The target was a proteinase inhibitor I42 chagasin domain-containing protein from unclassified Spirochaetota, possibly a single domain of it.

Target sequence: MLFACAVKPAVTVTDVDNGTKVEIQSGEFLAVKLEAQLGTGYGWKVVSESEELVLKGEPEQVSKQGHKPGGPDIQTFKFKAVKKGETTLRLQYIEAWKKKSKPLKEYTITVIVK

Starting antibody Fv, with heavy (HC) and light (LC) chains each numbered sequentially: VH: EVQLVESGGGLIQPGGSLRLSCAASGFTYDGSIDSWVRQAPGKGLEWVSVITAKGKTYYADSVKGRFTISRDNSKNTLYLQMSSLRAEDTAVYYCARVESPSQIYWGQGTMVTVSS VL: DIQMTQSPFTLSASVGDRVTITCRASQSVYDVLNWYQQKPGKAPKLLIYAASRLASGVPSRFSGSESGTDFTLTISSLQPEDFATYYCQQHFSNPYTFGQGTKVEIK

The predicted pose of the binder on its target:
């Protein structure tokens, strides 16, 4: 039987998982789903670099409460695990139009690729 | 082997206070998420509170302002401070520790009865 | 709050039966959904995480699936030890709500 290489994530992490450690197999996907208020000009940005994880595609954005402008949204970042090892994945909640603004929040997880 | 042991339950009058403890063993602390979940007699499970690895806390609306979750990492112990207790808080209280999305450990529960 | 509506509330079945339990979320929780088994007097036990993945040590007769906001737990061939109450829980958004439970009873 052929198992299609599903793009469905093996592991999904959210806001409450900040600061944890997760394990994932090579070739599998990790999804990071974080709450944002994109109408404020703030959004999550990946600020770490890694040989173990490759960000796939543009981050998805879905309103948590449907089509309400200025309400909370969910940003989804999908990573493919491509090399065994341990890496720290960091994202910052930052004002996208300012080049040197300070982040309001950080999100960090340790990812072990086996 | 991972073990979680709750203690501190008992009979209390409405308006009273109680502190629950959950002692964890068999872990090296390494960024876990700890929760309290309760179950009233004959009823379903109800999430109560969570503390993240970074120490951020979240509460169910039914307990917000009355309950406080905390953790002492040096003692590997999770706490739930309950105040202004009501009859509807009567339940078995479980602690749970999330090691990974695939691995959740639970204690055996401690009974809290709030009655006049 | 995200409501999780389970059905049925009670299910009578015989050993060997295929059992299906459903859980509907009132809004999207993506795949951030767990299934638990609970036997009388015991703590819950994780069966399924990420809507469809088996937790450690769980027999392969258990499976989970999703379609939109509908989630299904299936037991392919019910065993005597599977008579228990089953709960879904979303942990996507606070409060991390459980379904009301489905009690699987011997017929």
């Amino acid at each position: 039987m052929l198992f299609a290489c599903a793009v469905k994530p093996a592991v999904t992490v959210t806001d409450v998982d900040n600061g944890t450690k997760v394990e994932i197999q090579s070739g599998e996907f990790l999804a990071v789903k974080l709450e944002a208020q994109l109408g404020t000009g703030y959004g999550w940005k990946v600020v770490s670099e890694s040989e173990e994880l490759v960000l796939k595609g543009e981050p998805e954005q879905v309103s948590k409460q449907g089509h309400k402008p200025g309400g909370p949204d969910i940003q989804t970042f999908k990573f493919k695990a491509v090399k065994k090892g341990e890496t720290t994945l960091r994202l910052q909640y930052i004002e996208a139009w300012k080049k040197k603004s300070k982040p309001l929040k950080e999100y960090t997880i340790t990812v072990i690729v086996k | 082997e991972v073990q979680l042991v709750e203690s501190g339950g008992g009979l209390i009058q409405p308006g009273g206070s109680l502190r629950l403890s959950c002692a964890a063993s068999g872990f090296t602390y390494d960024g876990s998420i700890d929760s309290w979940v309760r179950q009233a007699p004959g009823k379903g499970l109800e999430w109560v509170s969570v503390i993240t690895a970074k120490g951020k806390t979240y509460y169910a609306d039914s307990v917000k302002g009355r309950f406080t979750i905390s953790r002492d990492n040096s003692k590997n112990t999770l706490y739930l401070q309950m105040s202004s207790l009501r009859a509807e808080d009567t339940a078995v209280y479980y602690c749970a520790r999330v090691e990974s999305p695939s691995q959740i450990y639970w204690g055996q529960g401690t009974m809290v009865t709030v009655s006049s | 709050d995200i409501q999780m509506t389970q059905s049925p509330f009670t299910l009578s079945a015989s050993v060997g039966d295929r059992v299906t339990i459903t859980c509907r979320a009132s809004q999207s929780v993506y795949d951030v959904l767990n299934w638990y088994q609970q036997k009388p007097g015991k703590a819950p036990k994780l069966l399924i995480y990420a809507a469809s993945r088996l937790a450690s040590g769980v027999p392969s007769r258990f499976s989970g699936s999703e379609s939109g906001t509908d989630f299904t737990l299936t037991i392919s061939s019910l065993q005597p030890e599977d008579f228990a109450t089953y709960y879904c829980q979303q942990h996507f958004s606070n409060p991390y709500t459980f379904g009301q439970g489905t009690k699987v009873e011997i017929k």

All structures here were modeled, so every effect on binding should be read as a prediction rather than a measurement.

The first mutant combined LC D31E and LC S93N, where the original side chains hydrogen-bonded to target T12 and K64, respectively. Against the starting design, it was predicted to bind far worse and was dropped. No reliable complex emerged. Longer side chains may have spoiled the bonding geometry, but neither swap could be blamed individually.

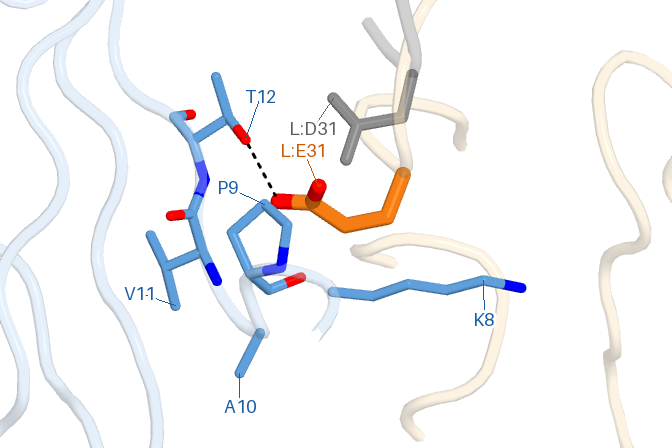
LC D31E near target K8 through T12, with the old side chain gray, the new one orange and target residues blue. These views use one predicted model apiece and draw its polar contacts as dashes; a bond that most other predictions lack is treated as absent in the text.

HC D30L replaced a CDR-H1 aspartate that had no consistent target contact. Predicted binding was greatly enhanced, and this mutant became the parent sequence. The leucine made no consistent contact either, so the benefit was probably indirect. In CDR-H3, HC E99 gained a backbone-to-backbone hydrogen bond with target K21, while HC S100 packed against K21 and hydrogen-bonded to target E23. Some packing at target T14, V16 and G19 was lost.

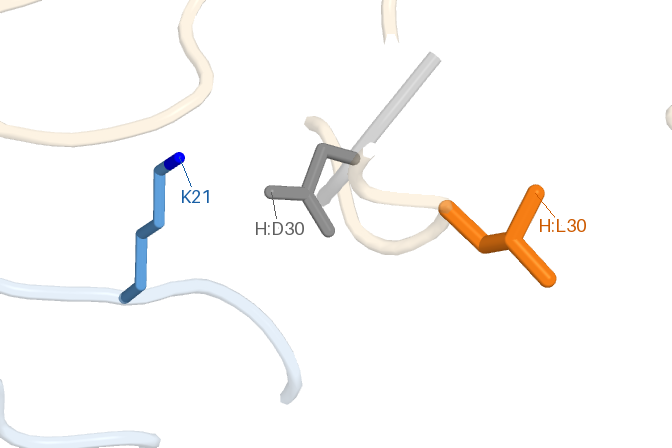
HC D30L beside target K21.

LC D31N changed the CDR-L1 aspartate bonded to target T12. The bottom line was improved predicted binding, and the swap joined the parent sequence. Asparagine kept that bond and added one to the target P9 backbone, plausibly because its amide can donate hydrogen bonds at the same side-chain length. LC R53 also settled against target V11, and LC F92 against target I74.

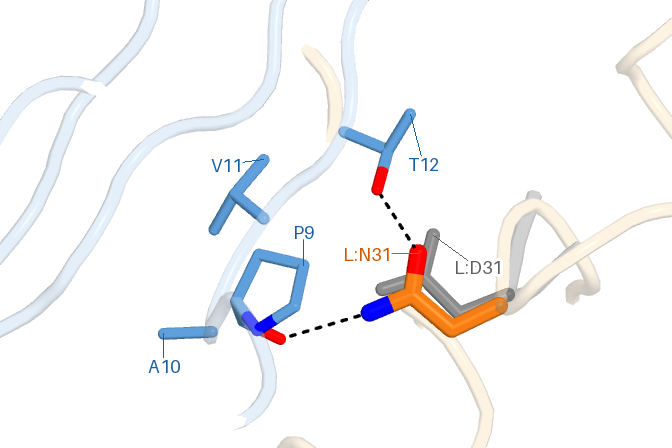
LC D31N with target P9 through T12.

HC S100R and LC Y30E replaced the serine touching target K21 and E23 and the tyrosine lying against target K33. For this pair, computed binding was far lower, and the parent sequence stayed. The model found no convincing arrangement. Although both new charges looked complementary to the target, crowding or lost aromatic packing may have mattered more.

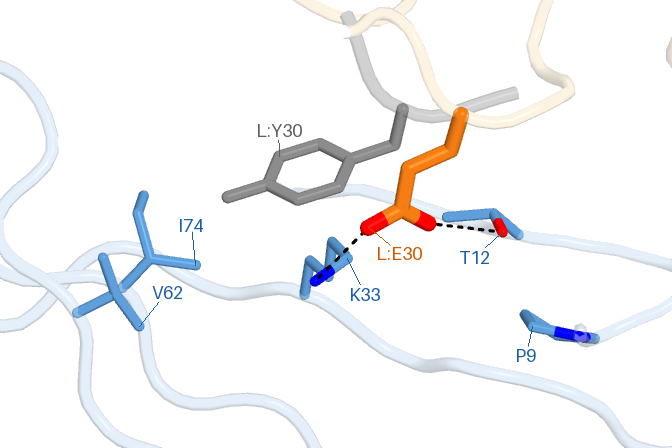
LC Y30E among target P9, T12, K33, V62 and I74.

HC K54G removed a CDR-H2 side chain that rested on target N18. The mutant was predicted to bind worse than the parent sequence and was discarded. Glycine made no lasting contact, and the light chain lost packing at target V11 and I74, suggesting that the lysine helped seat the whole antibody.

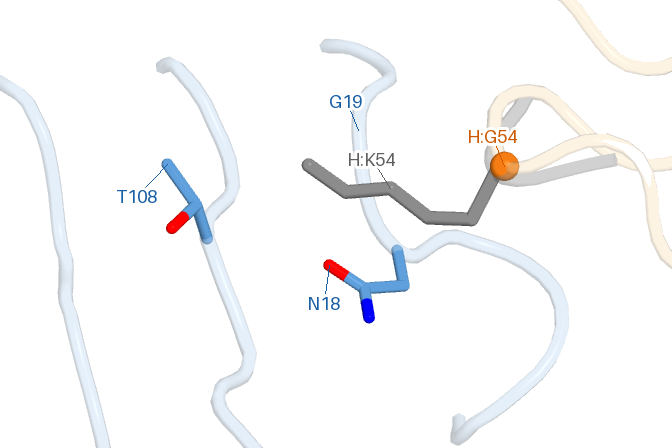
HC K54G near target N18, G19 and T108.

LC N94L and LC Y96W altered CDR-L3, where the asparagine had no regular contact and the tyrosine packed against target V16. Modeled binding was enhanced, and both swaps entered the parent sequence. Tryptophan kept the packing and leucine grazed V16, though LC R53 left target V11. A more hydrophobic surround probably suited the valine, but the credit could not be divided.

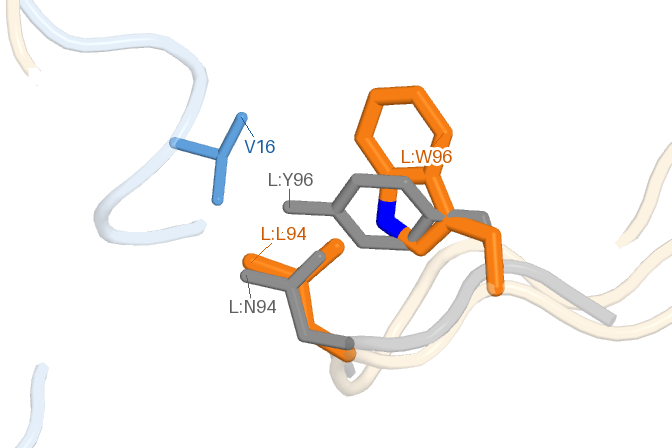
LC Y96W and LC N94L around target V16.

HC K54Y and LC Y30D replaced the lysine that now touched target N18 and hydrogen-bonded to T108, and the tyrosine on target K33. The net result was poorer predicted binding, so neither was kept. The new tyrosine packed against target N18 and G19, and the aspartate formed a salt bridge with K33. These gains apparently failed to offset losing the T108 bond and the packing of LC F92 on target I74.

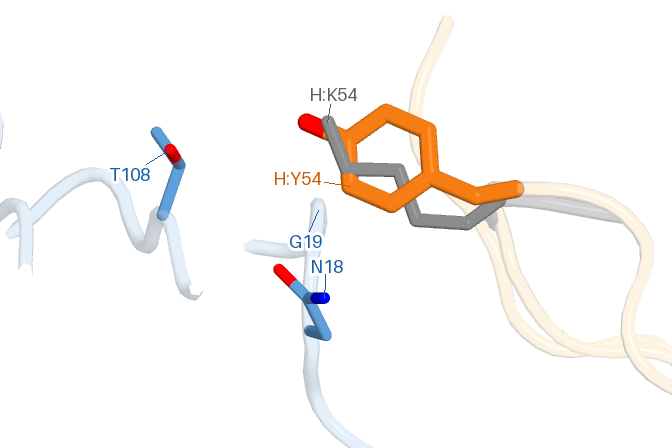
HC K54Y with target N18, G19 and T108.

HC I33T and LC L94V changed a CDR-H1 isoleucine lying across target V16, D17 and T20, and the leucine grazing V16. Expected binding held about steady, and the parent sequence was retained. Threonine traded the packing for a hydrogen bond to the V16 backbone, valine still grazed V16, and HC Y58 gained contact with it. The gains and losses may have canceled.

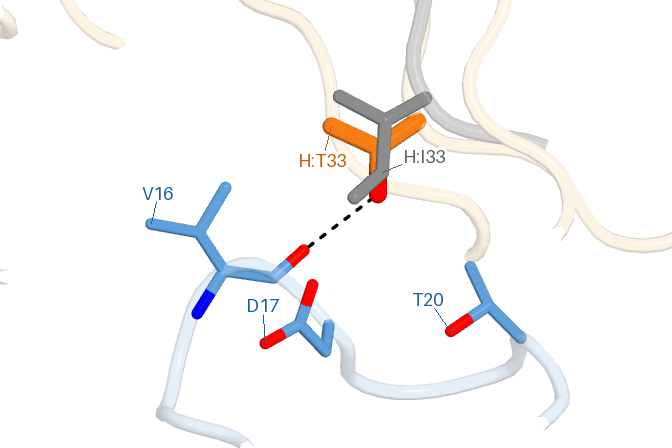
HC I33T facing target V16, D17 and T20.

HC S32K and HC S102R replaced a serine brushing target T20 and another hydrogen-bonded to target E23. Compared with the parent sequence, this mutant was predicted to bind far worse and was rejected. Lysine found no stable partner, and arginine scarcely reached E23. The contacts of HC E99 and HC S100 with target K21 and E23 vanished, suggesting that added bulk or charge had dislodged CDR-H3.

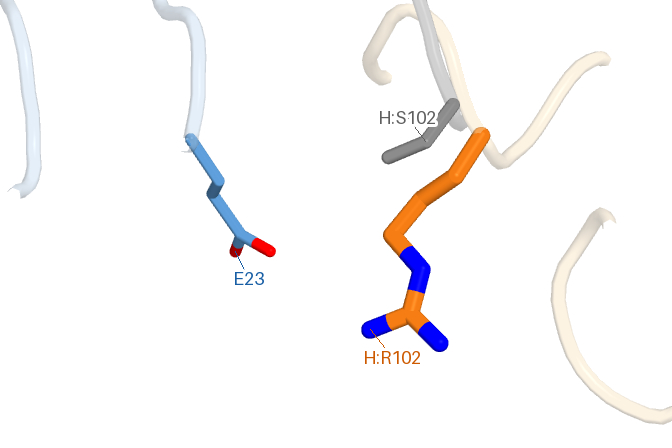
HC S102R beside target E23.

LC Y49N and LC L94F changed a framework tyrosine skimming target V11 and the leucine at the edge of target V16. Predicted binding was essentially preserved, and the parent sequence stood. Asparagine lost contact, while phenylalanine packed against V16 and LC R53 regained V11. These small shifts may have offset each other.

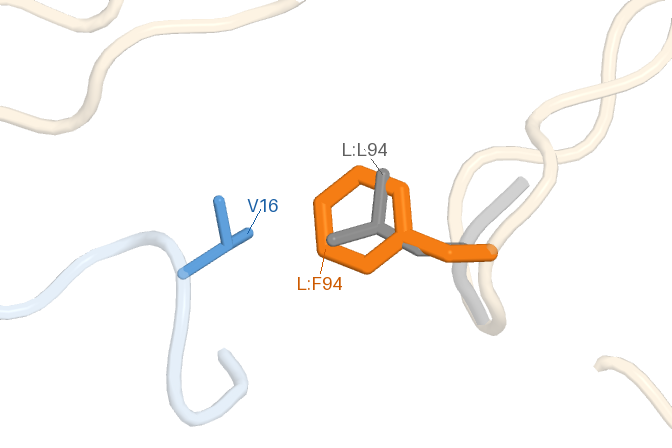
LC L94F next to target V16.

HC I33D and LC R53L replaced the isoleucine over target V16, D17 and T20, and a CDR-L2 arginine that packed against target A10 and formed a salt bridge with E28. The upshot was far poorer predicted binding, and both swaps were abandoned. With no dependable model of the complex, the cause was uncertain. Aspartate could have been repelled by D17, and leucine could not pair with E28.

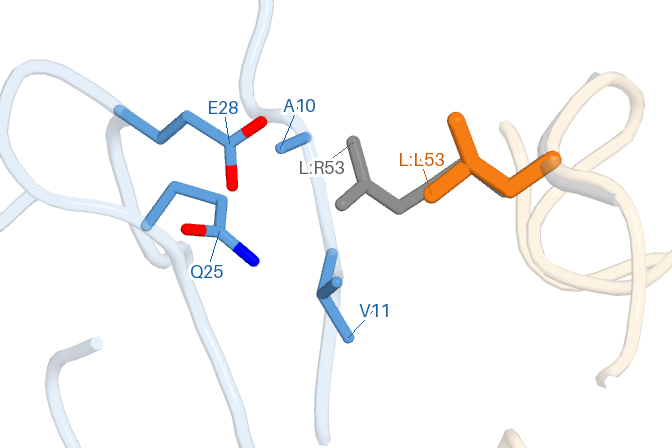
LC R53L, overlaid on the parent sequence's pose, with target A10, V11, Q25 and E28.

LC R53K changed only that arginine at target A10 and E28. Computed binding stayed roughly level, and the swap was not adopted. Lysine kept both interactions and also packed against target V11, suggesting that either long, positive side chain could serve.

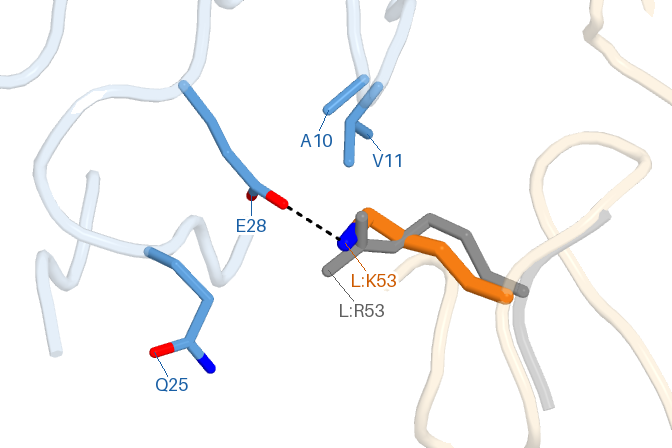
LC R53K with target A10, V11, Q25 and E28.

LC Y30I changed the CDR-L1 tyrosine on target K33. Predicted binding was worse than for the parent sequence, so tyrosine stayed. Isoleucine still touched K33, but LC F92 lost target I74, as it had in the mutant carrying LC Y30D. The aromatic ring may have supported this neighboring packing.

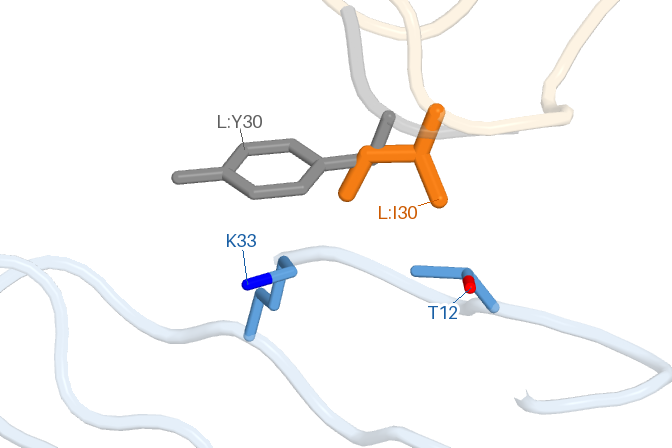
LC Y30I near target T12 and K33.

HC S32Y enlarged the serine brushing target T20. Modeled binding was largely preserved, and the parent sequence went unchanged. Tyrosine also only brushed T20, while LC L94 packed more closely on target V16 and HC I33 lost target D17. The extra bulk seemed tolerated but unused.

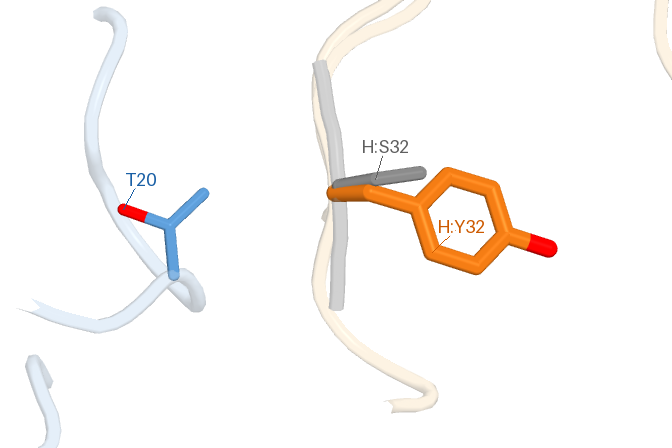
HC S32Y beside target T20.

LC Y49F removed the hydroxyl from the framework tyrosine skimming target V11. On balance, predicted binding was about the same, and the swap was left out. Phenylalanine had no persistent contact, which suggested that the original touch contributed little.

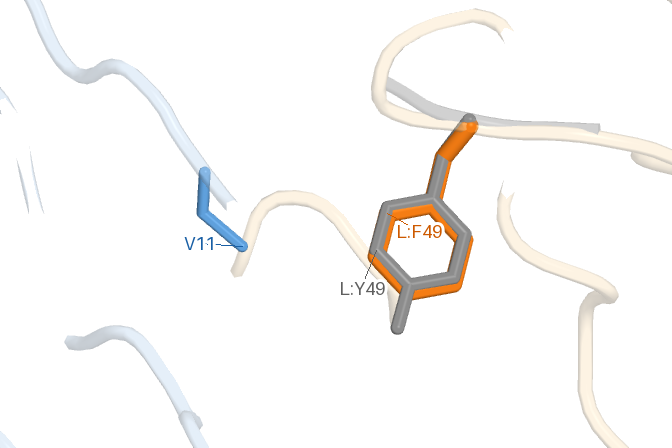
LC Y49F near target V11.

The best design carried HC D30L, LC D31N, LC N94L and LC Y96W. It was predicted to bind far better than the starting antibody, with a confidently modeled interface.

Final sequence: VH: EVQLVESGGGLIQPGGSLRLSCAASGFTYLGSIDSWVRQAPGKGLEWVSVITAKGKTYYADSVKGRFTISRDNSKNTLYLQMSSLRAEDTAVYYCARVESPSQIYWGQGTMVTVSS VL: DIQMTQSPFTLSASVGDRVTITCRASQSVYNVLNWYQQKPGKAPKLLIYAASRLASGVPSRFSGSESGTDFTLTISSLQPEDFATYYCQQHFSLPWTFGQGTKVEIK

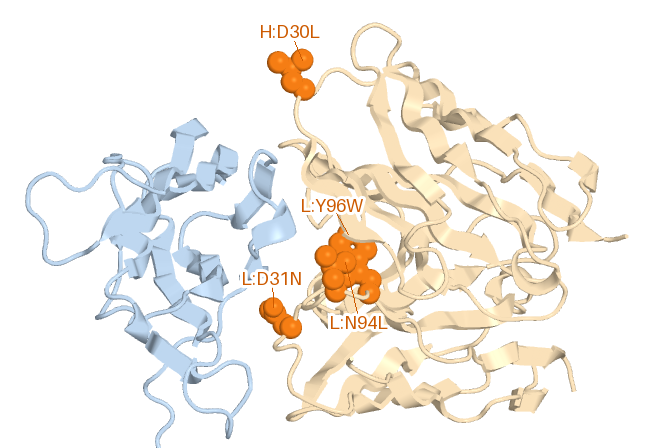
The whole final complex, with the target pale blue, the binder pale orange and side chains differing from the start as orange spheres.

The predictions favored a CDR-H3 lying along the target's K21 to E23 strand, with a backbone bond from HC E99 and small polar serines at HC 100 and 102. Leucine at HC 30 appeared to support this indirectly. Target V16 suited hydrophobic company from LC W96 and LC 94, and from isoleucine at HC 33, where threonine also seemed acceptable. Elsewhere, the models favored a short amide at LC 31 for target P9 and T12, tyrosine at LC 30 alongside LC F92 for target K33 and I74, lysine at HC 54 for target N18 and T108, and arginine or lysine at LC 53 for target E28.

The predictions argued against removing the LC 30 ring or the HC 54 side chain. Less certainly, since these swaps came in pairs, they disfavored arginine at HC 100 or 102, glutamate at LC 31, aspartate at HC 33 and loss of the LC 53 charge. Placing an opposite charge near a charged target residue did not by itself ensure better predicted binding.